# Variants of an antibody Fv against an antibiotic biosynthesis monooxygenase

Target, an antibiotic biosynthesis monooxygenase from Gammaproteobacteria: MYAVIFKAVIADLDSSYYETASQLRSRAMELYGCSSIESYQEGDREISISYWRDEEQIVKWKRDQVHLKAQRKGCEKWYRSYQVEVVKLVKQYEQGVLD

Starting Fv: VH: EVQLVQSGAEVKKPGESLKISCKGSGYTFTLGDIGWVRQMPGKGLEWMGMITDFFSKTYYSEKFKVQVTISADKSISTAYLQWSSLKASDTAMYYCARDSVFFPGALLYWGQGTLVTVSS VL: DIVMTQTPLSLSVTPGQPASISCRSSQSSSDDDTNAFPHWYLQKPGQSPQLLIYEDSNRASGVPDRFSGSGSGTDFTLKISRVEAEDVGVYYCMQRGHLTDTFGQGTKVEIK

The site was largely helical, centred on target residues Glu55 to Glu76, with strand residues such as Tyr2 and Val86 alongside. It combined nonpolar side chains (Ile58, Val59, Leu68) with many basic ones (Lys60, Lys62, Arg63, Lys69, Arg72). All structures and binding effects were computed, not measured, and may be mistaken.

Binder residues carry H: or L: for the heavy or light chain, and target residues have no prefix. Numbering is sequential along each chain. Each variant was made from and compared with the template, the best design up to that point, which changed only where stated.

## CDR-L1 and the heavy-chain aromatics

L:Asp31→Ser removed a negative charge from a CDR-L1 position that had no steady contact with the target. Predicted affinity was essentially unchanged. The serine found no partner either, which suggested that the charge mattered little in this design.

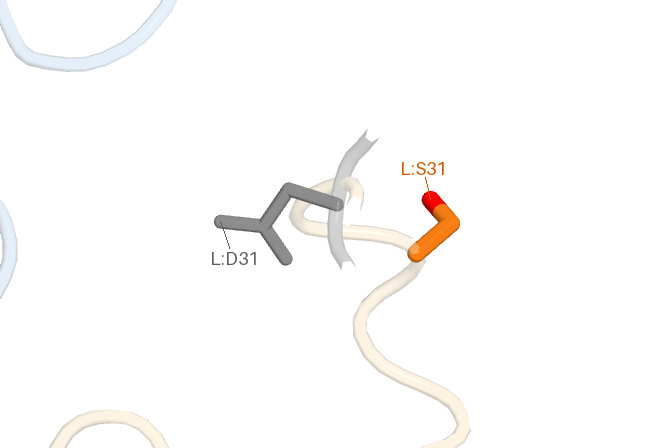
L:Asp31→Ser, with the old binder overlaid on the new pose and no target residue near enough to draw; close-ups show the old side chain in gray, the new one in orange and target residues in blue. Throughout, dashed lines are the polar contacts of just the one model drawn; the discussion ignores those that don't recur across predictions.

H:Phe103→Ser replaced a CDR-H3 ring that lay against Arg72 with a small polar group. Predicted affinity decreased. The serine only grazed Leu68. Elsewhere, H:Thr52 traded its packing on Val59 for a hydrogen bond to Glu55, H:Pro104 met Lys62, and L:His98 lost Tyr32. Serine probably offered too little nonpolar surface to seat the loop as before.

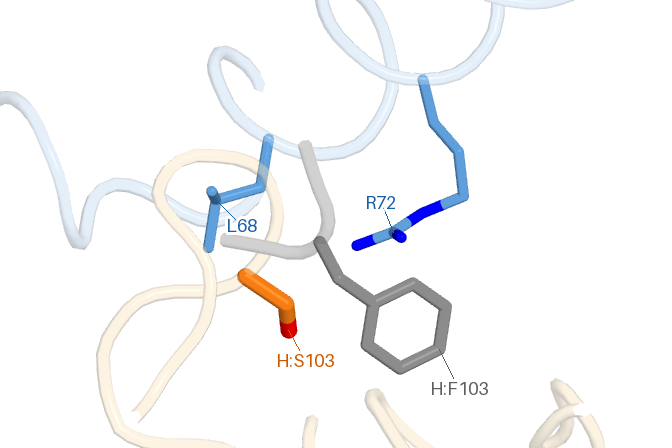
H:Phe103→Ser beside Leu68 and Arg72, with the old binder overlaid on the new pose.

In CDR-H2, H:Tyr59→Gln exchanged a ring resting on the target's Val59 for a flexible amide. The result was a large decrease in predicted affinity. The complex could not be modelled with confidence, so the glutamine's contacts were unknown. A broad aromatic face plausibly covered the valine better than a polar chain could.

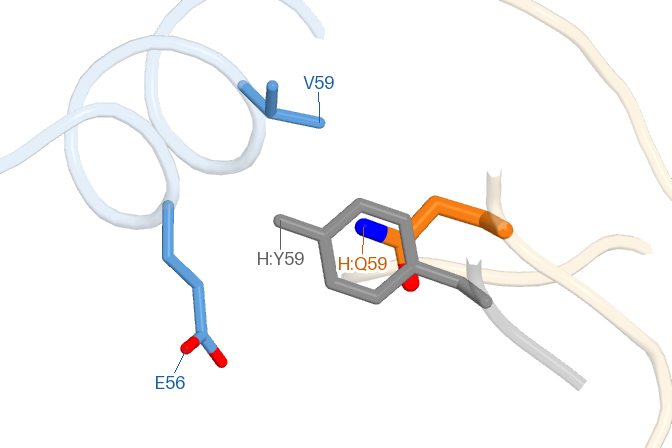
H:Tyr59→Gln with the target's Glu56 and Val59.

## The light chain along the helical face

L:Asp101→Gly deleted the CDR-L3 carboxylate that formed a salt bridge with Arg63. This decreased predicted affinity. Glycine made no lasting contact, the backbone hydrogen bond from L:Gly97 to Arg63 disappeared, and H:Tyr59 and L:Tyr54 lost their packing. Arg63 gained a salt bridge with H:Asp33, which apparently did not compensate for the original arrangement.

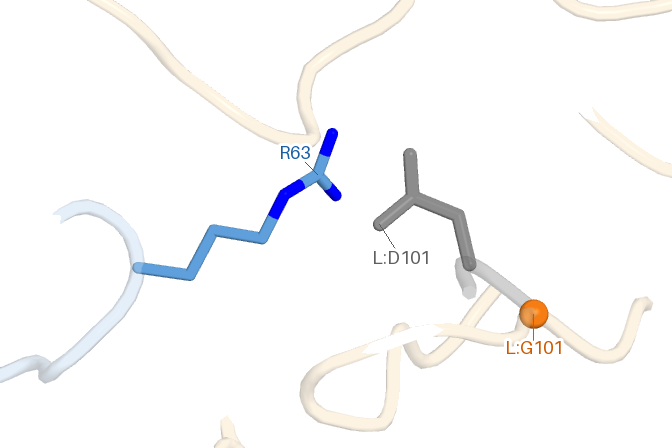
L:Asp101→Gly with the target's Arg63.

L:Leu99→Trp enlarged a side chain that nestled among Glu56, Val59 and Lys60. Predicted affinity decreased sharply, and no reliable pose emerged. The likeliest explanation was steric, since a space that accommodated leucine may have had no room for a rigid indole.

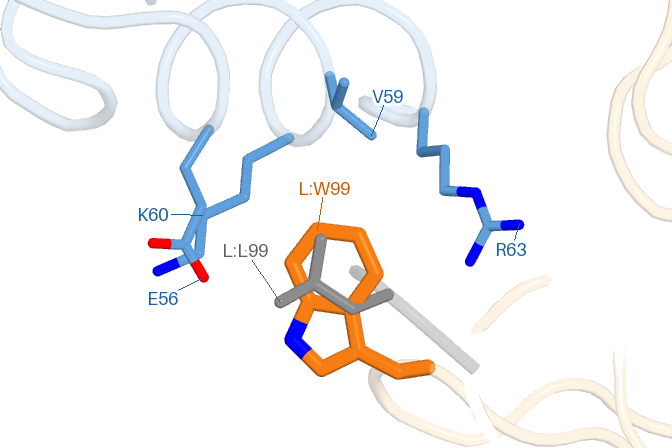
L:Leu99→Trp among Glu56, Val59, Lys60 and Arg63.

The framework mutation L:Tyr54→Phe took the hydroxyl off a ring that lay against Arg72. It left predicted affinity about the same. Phenylalanine kept that contact, although L:His98 lost its backbone hydrogen bond to Arg63. The ring alone seemed sufficient for packing against the arginine.

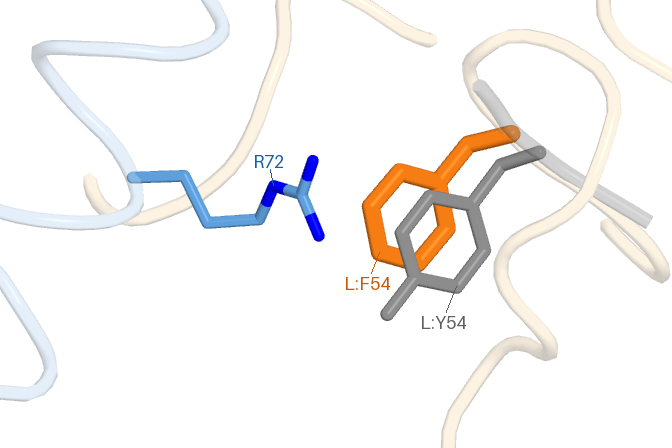
L:Tyr54→Phe next to Arg72.

L:Phe37→Asn put an amide in place of a CDR-L1 ring that only brushed Gln65 and Lys69. No clear change in predicted affinity followed. Asparagine packed against Gln65 and hydrogen-bonded to it, and H:Pro104 reached Lys62. However, H:Tyr59 and L:Tyr54 lost their packing, and L:His98 lost its bond to Arg63. The gains and losses may have cancelled.

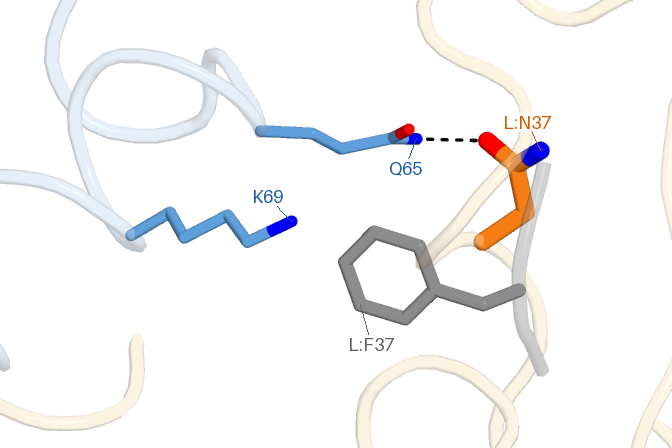
L:Phe37→Asn with Gln65 and Lys69.

## Around Arg63

L:His98→Pro altered a CDR-L3 residue that hydrogen-bonded to Tyr32, lay against Tyr32 and Lys60, and made a backbone hydrogen bond to Arg63. Predicted affinity increased, and this variant became the template. Proline kept only the backbone bond. Because proline restricts backbone rotation, it may have held the loop in a shape suited to Arg63, outweighing the lost side-chain contacts.

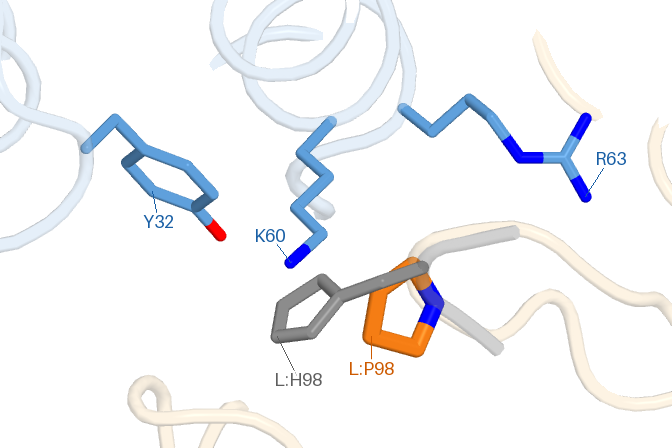
L:His98→Pro with Tyr32, Lys60 and Arg63.

H:Met50→Gly removed a CDR-H2 side chain that leaned on Arg63. A decrease in predicted affinity resulted. Glycine had no steady contact, and the pose shifted. Arg63 gained polar partners in H:Asp33 and H:Tyr59, and H:Lys57 reached Val59, while packing on Tyr2 and Glu56 was lost. Methionine probably filled space beside the arginine and helped set the orientation of the Fv.

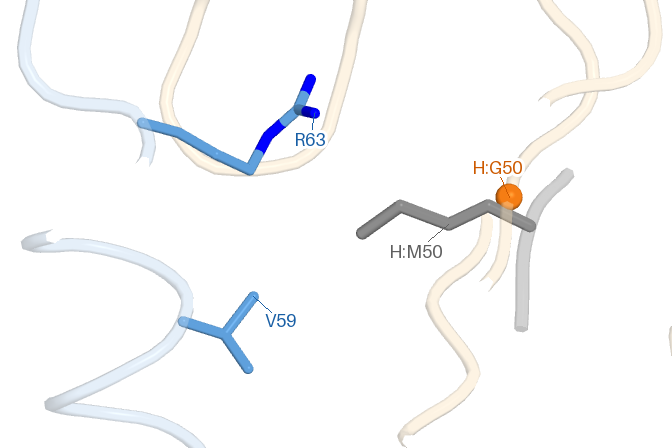
H:Met50→Gly with the target's Val59 and Arg63.

## CDR-H3 and the interface periphery

H:Phe103→Leu substituted a branched aliphatic side chain for the ring, which had no steady target contact in the current template. Predicted affinity increased greatly, and the mutation was carried forward. Leucine itself only skimmed Arg72, but neighbouring H:Pro104 gained packing on Leu68 and Gln71, and H:Phe54 on Lys62. The benefit therefore seemed indirect. Taken with the earlier serine variant, it suggested that the loop settled best with a residue that was hydrophobic but less bulky than phenylalanine.

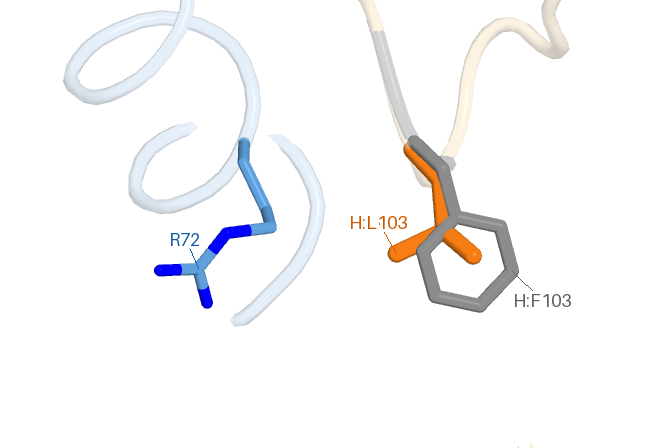
H:Phe103→Leu beside Arg72.

H:Phe102→Arg introduced a positive charge where the ring had made marginal contact with Arg72 and Cys75. Predicted affinity held roughly level. Arginine touched the same pair just as lightly, and a salt bridge that the template made between L:Asp31 and Arg27 was lost. The position may have been exposed enough for the new charge to stay solvated.

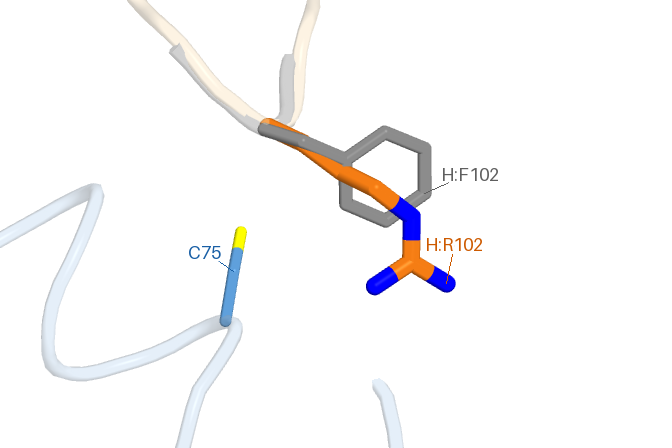
H:Phe102→Arg near Cys75.

H:Thr58→Ala trimmed a CDR-H2 residue with no steady target contact. There was little effect on predicted affinity. Alanine also stayed clear of the target, consistent with a side chain outside the binding surface despite its place next to H:Tyr59.

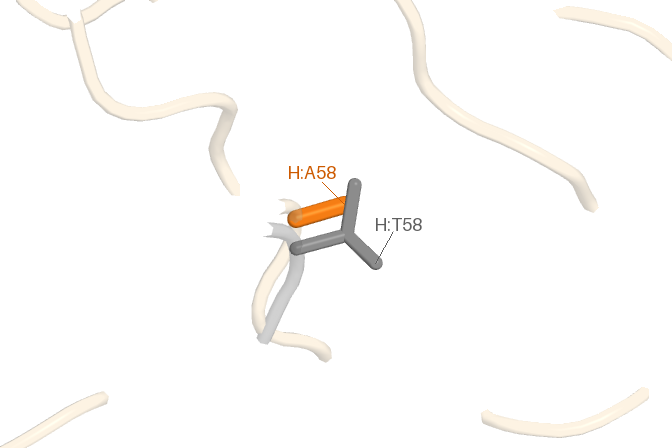
H:Thr58→Ala, with no target residue close enough to show.

In CDR-H1, H:Leu31→Phe placed a ring at another position that lacked a stable partner on the target. Predicted affinity remained similar to the template's. Phenylalanine gained no contact, so its extra hydrophobic surface presumably went unused.

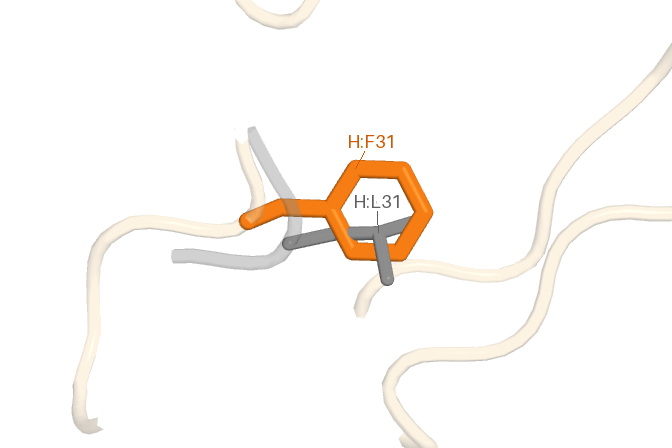
H:Leu31→Phe, with no target residue in drawing range.

L:Pro38→Val replaced a CDR-L1 proline that had no persistent contact with the target. The mutation increased predicted affinity and was kept in the template. Valine did not engage the target either, and the L:Asp31 salt bridge with Arg27 was lost, so the contacts did not explain the gain. Restoring a backbone NH or improving packing within the Fv might have contributed.

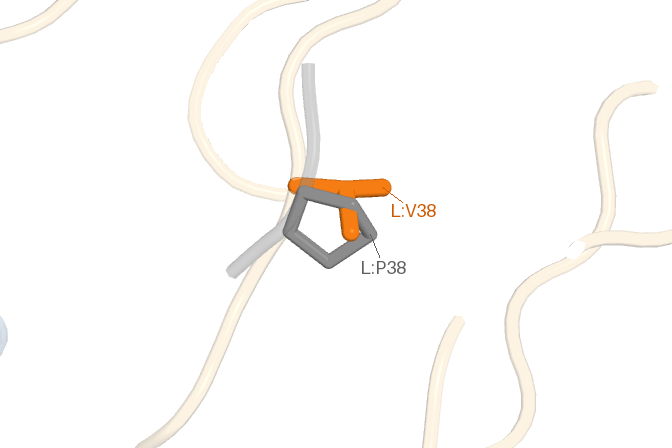
L:Pro38→Val, with no target residue near enough to appear.

## CDR-L3 and CDR-H3 contacts

L:Asp101→Tyr swapped the salt-bridge partner of Arg63 for a large neutral ring. Predicted affinity decreased steeply. Tyrosine lay against Arg63 and hydrogen-bonded to it, and H:Asp33 and L:Arg96 also formed new bonds with that residue. The pose shifted, however, taking H:Thr52 and H:Tyr59 off Val59 and H:Phe55 off Ile58. Both this and the glycine variant pointed to a need for the compact carboxylate, with tyrosine's bulk probably adding a further penalty.

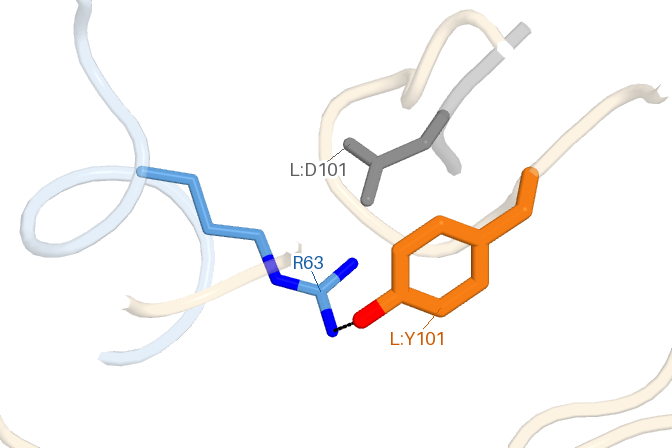
L:Asp101→Tyr with the target's Arg63.

H:Pro104→Arg put a long, basic side chain where proline had rested against Leu68, Gln71 and Arg72. This produced a large decrease in predicted affinity. The arginine lacked that packing and lay near the like-charged Lys62, while L:Glu55 lost contact with Lys69. Repulsion, lost nonpolar contact and a looser loop could all have played a part.

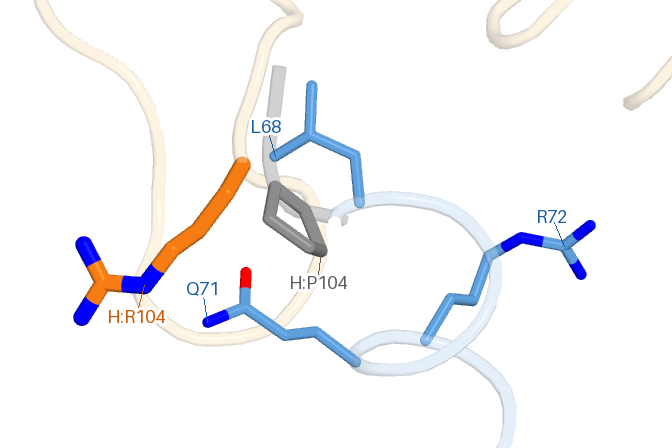
H:Pro104→Arg with Leu68, Gln71 and Arg72.

## The interface as a whole

The best design carried L:His98→Pro, H:Phe103→Leu and L:Pro38→Val. Its predicted affinity was far higher than that of the starting Fv, and its interface was modelled with confidence.

Final Fv: VH: EVQLVQSGAEVKKPGESLKISCKGSGYTFTLGDIGWVRQMPGKGLEWMGMITDFFSKTYYSEKFKVQVTISADKSISTAYLQWSSLKASDTAMYYCARDSVFLPGALLYWGQGTLVTVSS VL: DIVMTQTPLSLSVTPGQPASISCRSSQSSSDDDTNAFVHWYLQKPGQSPQLLIYEDSNRASGVPDRFSGSGSGTDFTLKISRVEAEDVGVYYCMQRGPLTDTFGQGTKVEIK

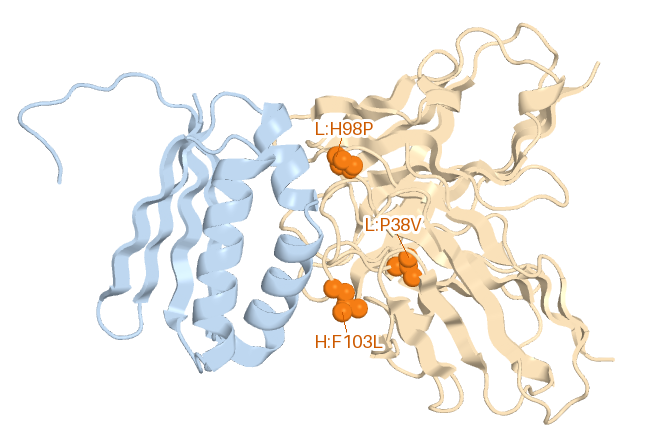
The whole final complex, with the target in pale blue, the binder in pale orange and side chains that differ from the start as orange spheres.

In this model, Arg63 was held by a salt bridge with L:Asp101, backbone hydrogen bonds from L:Gly97, L:Pro98 and L:Thr100, and packing from H:Met50 and L:Arg96. Val59 was covered by H:Thr52, H:Phe55, H:Tyr59 and L:Leu99. H:Phe55 also reached Tyr2, Ile58 and Val86, while H:Lys57 paired with Glu55 and L:Glu55 with Arg72, but no variant tested these three binder positions.

Around Arg63, the predictions favored a short acidic side chain at L:101, a space-filling nonpolar one at H:50 and proline at L:98. Over Val59, they favored an aromatic ring at H:59 and a leucine-sized residue at L:99. In CDR-H3, they favored a medium aliphatic residue at H:103 beside proline at H:104, which covered Leu68, Gln71 and Arg72. Valine was preferred to proline at L:38 despite making no contact, and either ring served at L:54. The substitutions tried at L:31, L:37, H:31, H:58 and H:102 made little difference.

The predictions argued against stripping the side chains around Arg63, placing bulky rings at L:99 or L:101, using polar, nonaromatic residues at H:59 or H:103, and bringing a positive charge near Lys62. New hydrogen bonds did not raise predicted affinity when packing elsewhere in the interface was lost.